# Designing a minibinder against Staphylococcus 4'-phosphopantetheinyl transferase

A tyrosine on a helix of Staphylococcus 4'-phosphopantetheinyl transferase marked this site, with several side chains of the starting 69-residue minibinder gathered around its ring. All structures were computed, and each effect reflects a prediction model's rating of the interface, not a measurement.

Target sequence: MLMIYIYENKKSVFSTIETKLLNFIQEEDLNKIAALYYDRDKLNLLYSRLVVLYGMYKLRGISPNDVNILKEKYGKPYIENNNIYFNISHSGKVVYVAFYEHGEVGIDVEELNDVPNEIIEYCFHEEEKKLMKRAKKREYKRRFYDIWTKKEAYLKKKGTGISDNLKKVNVTKKYDFITFEWNNYYCSVTADGLKTYSIKIIQFEELIHFLKSFSSF

Starting binder: MKGYRIVSLVPFQKNGEDYLRVIEEDKNGKEKAKKYNVEKDYREFIRVLRRYFRQYFHGDPSGDDDDDR

Folding the sequences together gives this model.
């Protein structure tokens, strides 16, 4: 089963509560959070890790203190020994985490916005460019994000790094995608053998209540 | 590790080859310029283009996303 957790960061400031939440975060990630300049970036990194902890507990009963997030050769995060895979994406104010038990998973979420013509020109496969040219004006933006999120999700599933062949990836020939839109965010998820999926939107109070059961703050 | 953002992307051609001039600003407002040959520096060019896209179109101020790979 594929499980997608969504968390929306309604705040724009890294405040006292977030400072307390750092106690749940691995030292490597603490160093990265400290090195980020903008609060939005700090918030997305922090909450991405907290949502991973939440999902690991809900799906596998693993307590936050026992989760050890590791990195593959090209930086893809993973967790050993729990027969579950995950992938993280964030855009604007949201963090999405996909969990899948049957193999590697890739997820990409993007806030719907203007279409960057440079991405089409330099990153799209020729067949994808043809689809963009044929789009009706009302479909153009969503067609771009459909193609783009699928390309990103596919490469994230493979874990080989983005630089290798964005332009060579042709999502018009790939069919193992789940795509959905929520709150002006467009998301694609890919994994081998996808059949059923669930989406849960985590509320701030729910996340905090969960974490308070493991630590005083 | 410095706070920074991409300030300017300017495409240009030289000798029939496509380039991109990128200006970044550090946390102190100091600018640095670098150019990329779109074909010869493709991997680095694509990383820069993705950073710009995230920075300006998706509310990720630094545009850095290497933790999600």
């Amino acid at each position: 089963m594929l499980m997608i957790y969504i968390y929306e960061n309604k705040k724009s400031v890294f405040s006292t509560i977030e400072t307390k939440l750092l106690n749940f975060i691995q030292e490597e990630d603490l160093n990265k959070i400290a090195a980020l300049y903008y609060d939005r970036d700090k918030l997305n990194l922090l909450y991405s890790r907290l949502v991973v902890l939440y999902g690991m507990y809900k799906l596998r009963g693993i307590s936050p203190n026992d989760v050890n997030i590791l990195k593959e050769k090209y930086g893809k995060p993973y967790i050993e020994n729990n027969n579950i895979y995950f992938n993280i994406s964030h855009s604007g104010k949201v963090v999405y985490v996909a969990f899948y038990e049957h193999g590697e998973v890739g997820i990409d979420v993007e806030e719907l916005n203007d279409v960057p013509n440079e991405i089409i020109e330099y990153c799209f496969h020729e067949e994808e460019k043809k689809l963009m040219k044929r789009a009706k004006k009302r479909e153009y933006k969503r067609r771009f994000y459909d193609i783009w999120t699928k390309k990103e999700a596919y490469l994230k599933k493979k874990g080989t790094g983005i630089s290798d062949n964005l332009k060579k990836v042709n999502v018009t020939k790939k069919y193992d995608f789940i795509t959905f839109e929520w709150n002006n965010y467009y998301c694609s998820v890919t994994a081998d053998g996808l059949k059923t999926y669930s989406i849960k939107i985590i509320q701030f109070e729910e996340l905090i209540h969960f974490l308070k059961s493991f630590s005083s703050f | 590790m410095k706070g920074y953002r991409i300030v300017s992307l300017v495409p240009f051609q030289k000798n029939g080859e496509d380039y991109l001039r990128v200006i970044e600003e550090d946390k102190n407002g100091k600018e640095k310029a670098k150019k990329y040959n779109v074909e010869k520096d493709y991997r680095e060019f694509i990383r820069v283009l993705r950073r710009y896209f995230r920075q300006y179109f998706h509310g990720d101020p630094s545009g850095d996303d290497d933790d999600d790979r």

## 1. Arg69 to Tyr

Changing binder Arg69 to Tyr left predicted binding about the same. This terminal residue traded a salt bridge with target Glu152 for a hydrogen bond and lay against Leu155, Gly161 and Ile162, suggesting that its charge was dispensable.

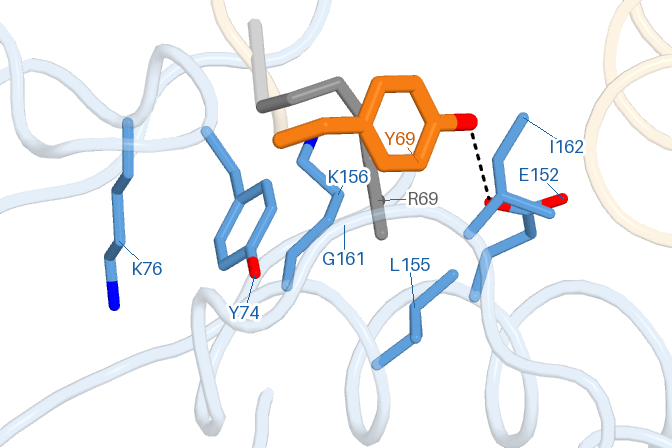
Arg69 (gray) to Tyr (orange), with target residues including Glu152, Leu155 and Ile162 in blue. Here and below, any dashes link polar atoms that lie close in one sampled model; some don't hold up in repeat predictions, and the text doesn't count them.

## 2. Phe53 to Trp

Phe53 to Trp, in the binder's helix, was level with the start by the score. Both rings nestled among target Pro116, Ile119, Phe144, Tyr145 and Trp148. The indole also reached Glu110, but binder Phe57 lost touch with Pro116.

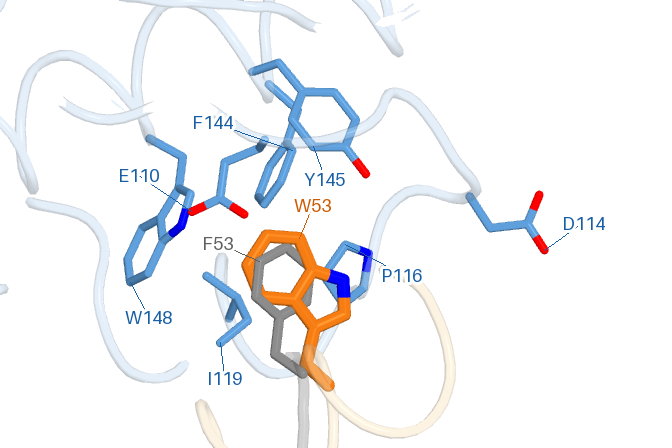
Phe53 to Trp, with target Pro116, Ile119 and Trp148.

## 3. Leu49 to Arg

Leu49 to Arg was predicted to weaken binding greatly. From the helix, leucine had rested against target Glu118 and Tyr122, whereas the mutant could not be placed reliably. Despite the nearby glutamate, this spot probably needed nonpolar packing more than a charge.

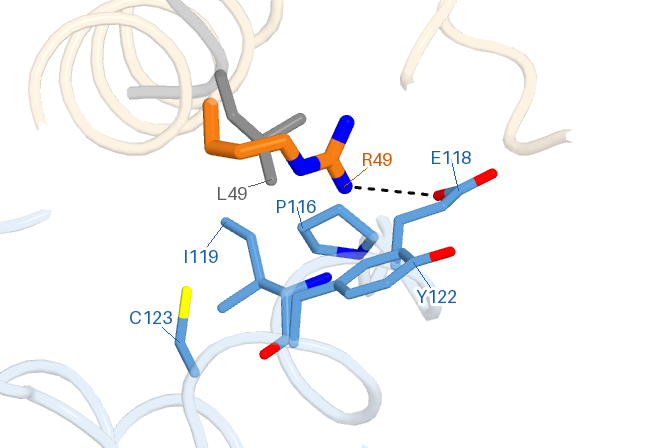
Leu49 to Arg, with target Glu118, Ile119 and Tyr122.

## 4. Ile46 to Asn

With Ile46 changed to Asn, the binder was less likely to bind, by the model. Isoleucine had touched target Tyr122, and no dependable pose emerged for the mutant. A polar amide may have disrupted the helix's hydrophobic face.

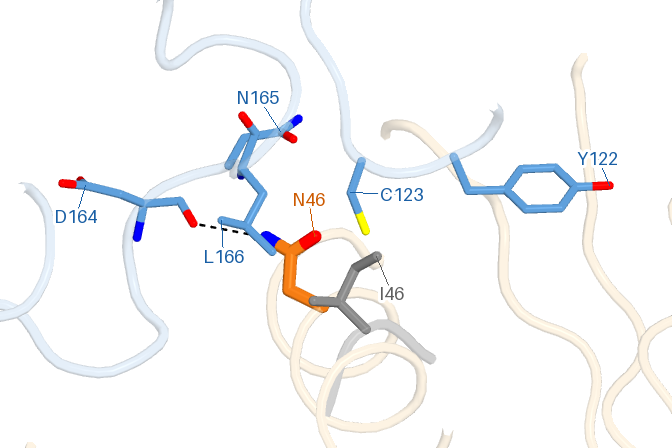
Ile46 to Asn, with target Tyr122 and Cys123.

## 5. Asp68 to Phe

Asp68 to Phe, in the binder's acidic tail, was predicted to strengthen binding. Aspartate had touched target Ile88 and hydrogen-bonded to His90. The ring instead settled against Leu155, Lys156, Gly161 and Ile162, plausibly anchoring the tail by burying nonpolar surface. This mutant replaced the start as the running best.

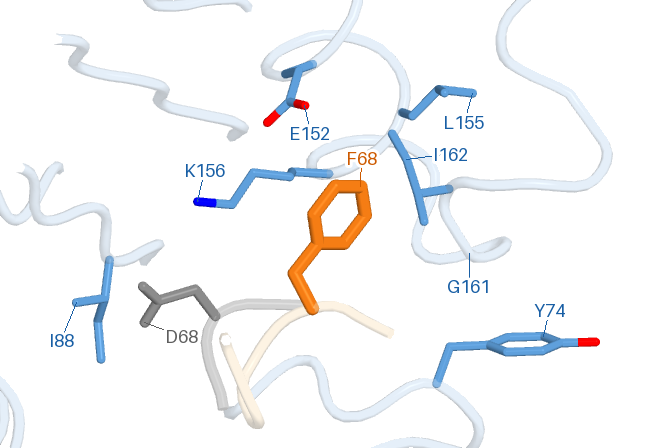
Asp68 to Phe, with target Leu155, Lys156 and Ile162.

## 6. Val38 to Phe

The Val38 to Phe mutant was predicted to bind more tightly and became the running best. Either loop residue met target Tyr122, but an aromatic ring probably covered it better. Binder Asp18 also came into contact with that tyrosine.

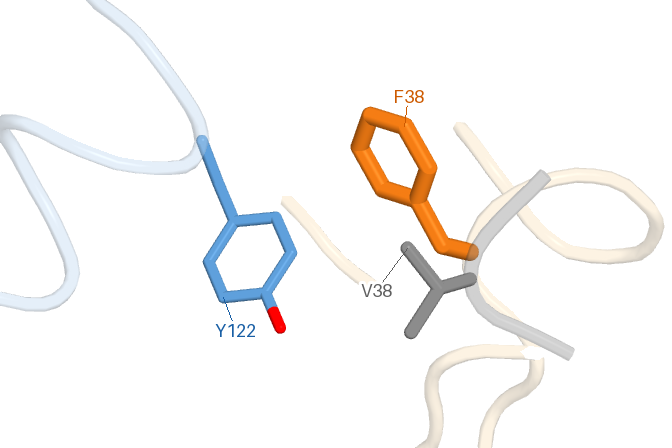
Val38 to Phe, with target Tyr122.

## 7. Arg54 to Lys

Arg54 to Lys made little difference to predicted binding and was not kept. Lysine preserved the helix's salt bridge to target Glu110, so arginine's hydrogen bond to the His90 backbone appeared expendable.

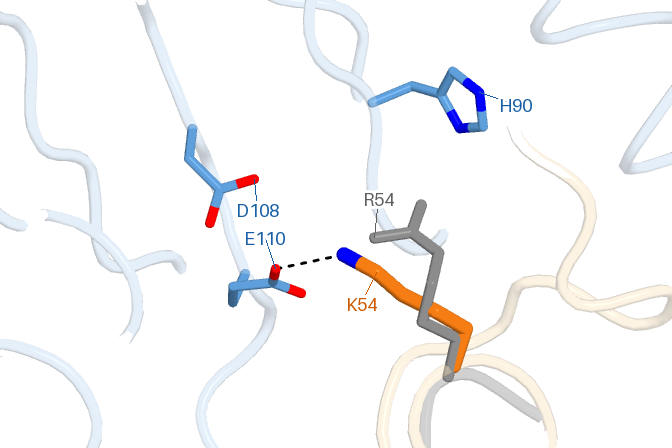
Arg54 to Lys, with target His90 and Glu110.

## 8. Asn15 to Asp, His58 to Asn, Arg69 to Tyr

Together, Asn15 to Asp, His58 to Asn and Arg69 to Tyr roughly matched the running best by the score and were set aside. Position 15 had no lasting target contact in either form. Asn58 kept histidine's hydrogen bonds to target Gly92, Glu110 and Glu111, and bonded to Ser91 while leaving Tyr145. Binder Tyr69 exchanged a backbone bond to target Tyr74 for contact with Leu155 and Gly161. Gains and losses may have cancelled.

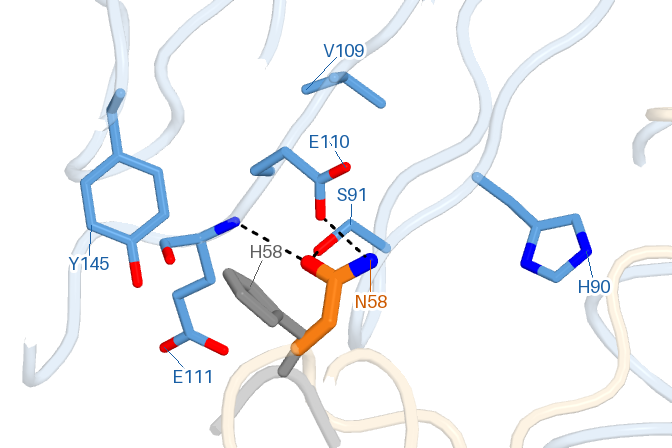
His58 to Asn, with target Ser91, Glu110 and Tyr145.

## 9. Pro61 to Trp

Replacing Pro61 with Trp was predicted to diminish binding. Proline had leaned on target Tyr38 and Arg40; tryptophan lost Arg40, though its backbone bonded to Asp41. Binder Asp67 also lost its salt bridge to target Lys71, so proline's rigidity may have helped position the tail.

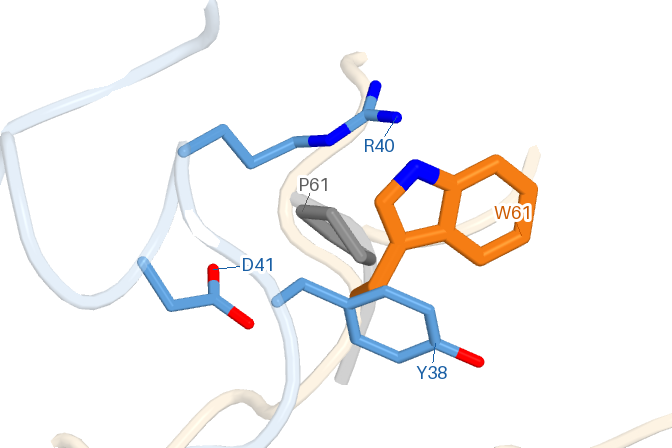
Pro61 to Trp, with target Tyr38, Arg40 and Asp41.

## 10. Phe68 to Thr

Phe68 to Thr was inferior by the score. The ring had covered the patch around target Leu155 and Ile162, while the small, polar threonine found no consistent partner. This supported the idea of a hydrophobic anchor in the tail.

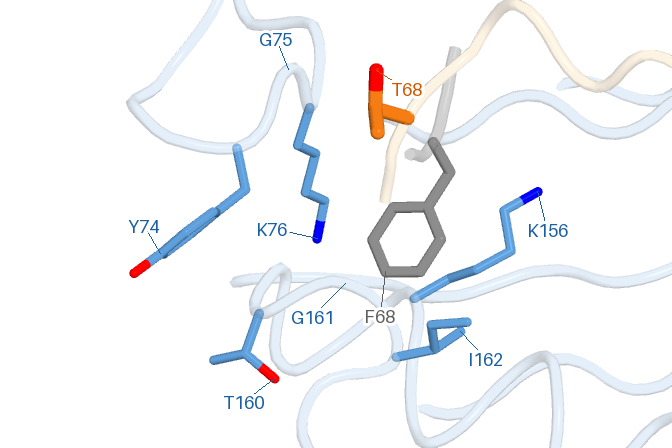
Phe68 to Thr, with target Lys156, Gly161 and Ile162.

## 11. Asp60 to Ser

Asp60 to Ser left the binder about as likely to bind, by the model, and was not retained. This loop residue's hydrogen bond moved from the backbone of target Gly92 to Asp41. Contacts elsewhere came and went, apparently in balance.

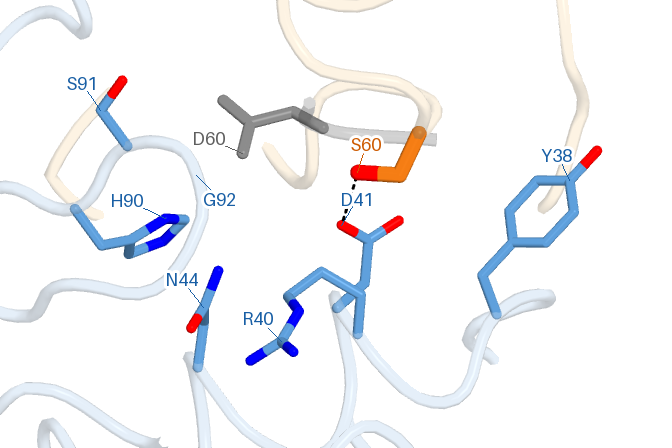
Asp60 to Ser, with target Asp41 and Gly92.

## 12. Phe45 to Leu, Leu49 to His, Phe68 to Trp

A mutant combining Phe45 to Leu, Leu49 to His and Phe68 to Trp was predicted to bind far more weakly. Phe45 and Leu49 had both pressed on target Tyr122, and Phe68 on the patch around target Ile162. The new pose was too uncertain to interpret. Losing Leu49 echoed mutant 3, but any of these changes could have contributed.

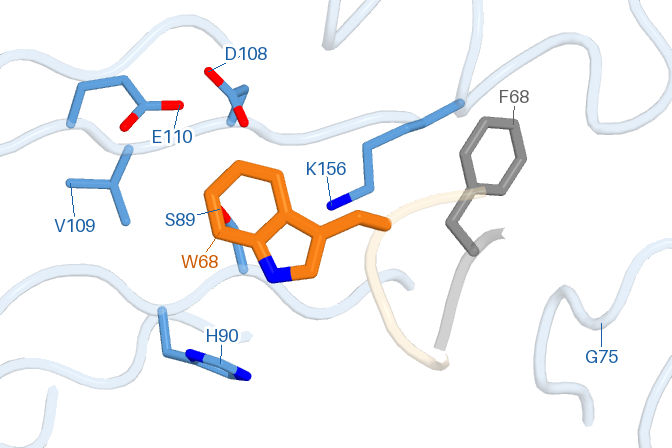
Phe68 to Trp, with target His90, Asp108 and Lys156.

## 13. Ile46 to Val

Shortening Ile46 to Val hardly altered predicted binding, and isoleucine stayed. Both touched target Cys123 and Ser163. Set beside the asparagine result, this suggested that nonpolar character mattered more than one extra carbon.

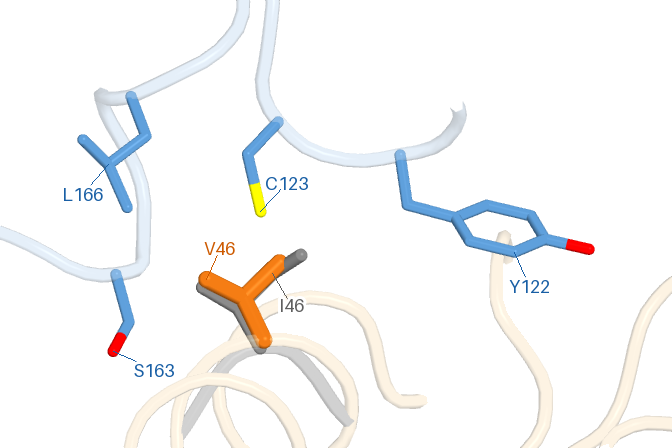
Ile46 to Val, with target Cys123 and Ser163.

## 14. Pro11 to Ile, Phe53 to Tyr, His58 to Asn

Pro11 to Ile, Phe53 to Tyr and His58 to Asn were jointly predicted to boost binding, and all entered the running best. On a binder strand, Ile11 kept contact with target Glu118 and added Tyr122. Binder Tyr53 gained target Glu110 while leaving Phe144 and Tyr145, and binder Asn58 again bonded to target Ser91. None was tested alone, so the credit could not be divided.

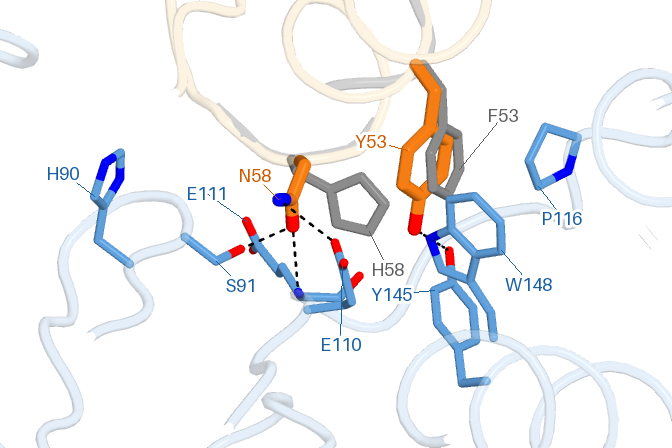
His58 to Asn and Phe53 to Tyr, with target Ser91, Glu110 and Trp148.

## 15. Arg54 to Lys, Asp60 to Thr, Ser62 to Asn

Combining Arg54 to Lys, Asp60 to Thr and Ser62 to Asn made binding less likely, by the model. Lys54 formed salt bridges with target Asp108 and Glu110, Thr60 bonded to target Asp41 instead of His90, and Asn62 lost serine's side-chain bond to Asp41. The binder shifted, parting its Tyr53 from target Trp148, which may have helped outweigh the new charge pairs.

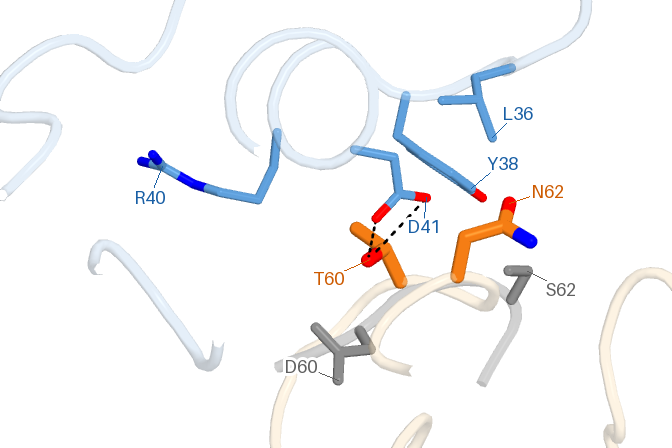
Asp60 to Thr and Ser62 to Asn, with the old binder laid onto the new pose beside target Leu36, Tyr38 and Asp41.

## 16. Phe57 to Asn, Asp60 to Thr, Arg69 to Tyr

The mutant carrying Phe57 to Asn, Asp60 to Thr and Arg69 to Tyr was far inferior by the score. Phe57 had lain against target Asp114 and Pro116, whereas asparagine only grazed the surface. Thr60 lost the bond to target His90, and Tyr69 the backbone bonds to target Tyr74 and Ile162. The binder moved again, perhaps for want of the Phe57 ring, although Thr60 was common to both shifted mutants.

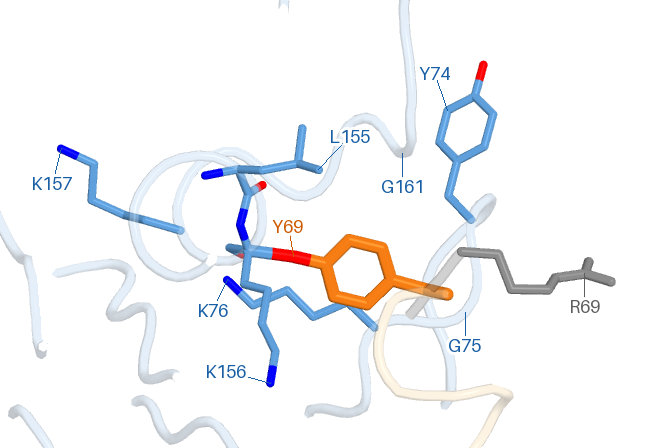
Arg69 to Tyr, with target Tyr74 and Gly161.

## 17. Arg43 to Lys, Ile46 to Trp, Arg69 to Gln

Arg43 to Lys, Ile46 to Trp and Arg69 to Gln were together predicted to weaken binding. Position 43 moved from target Asp164 to Ile162, while binder Trp46 left target Tyr122, Cys123 and Ser163 for Ile162 and Leu166. Binder Gln69 lost the backbone bond to Ile162. Tryptophan may have been too bulky, but its effect was not isolated.

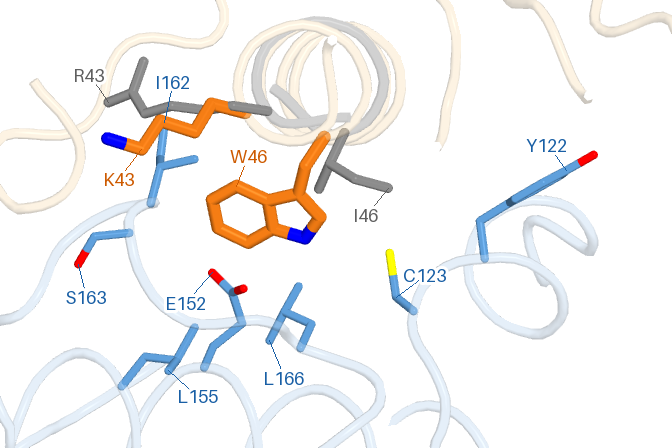
Ile46 to Trp and Arg43 to Lys, with target Tyr122, Ile162 and Leu166.

## The final design and what the target wants

Mutant 14 was the best overall and was predicted to bind far more tightly than the start. It carried Pro11 to Ile, Val38 to Phe, Phe53 to Tyr, His58 to Asn and Asp68 to Phe.

Final binder: MKGYRIVSLVIFQKNGEDYLRVIEEDKNGKEKAKKYNFEKDYREFIRVLRRYYRQYFNGDPSGDDDDFR

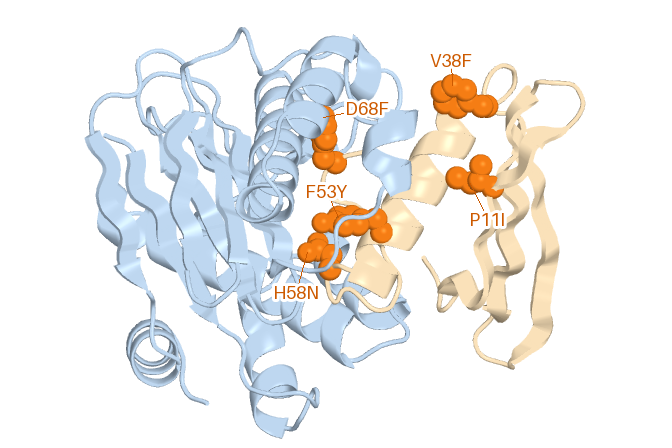
The final complex, with the target pale blue, the binder pale orange and side chains that differ from the start as orange spheres.

The predictions favored a hydrophobic collar around target Tyr122, made of binder Ile11, Phe38, Phe45, Leu49 and a modest, branched nonpolar residue at 46. They also favored phenylalanine at binder position 68, against target Leu155 and Ile162. Binder position 53 accommodated different aromatic rings beside target Trp148, while His or Asn at 58 supplied hydrogen bonds around target Glu110. Single changes at binder positions 54, 60 and 69 mattered little.

The predictions argued against arginine at 49, asparagine at 46, tryptophan in place of Pro61 and small polar residues at 68. Bulk at 46 and loss of the ring at 45 or 57 were also suspect, though seen only alongside other changes.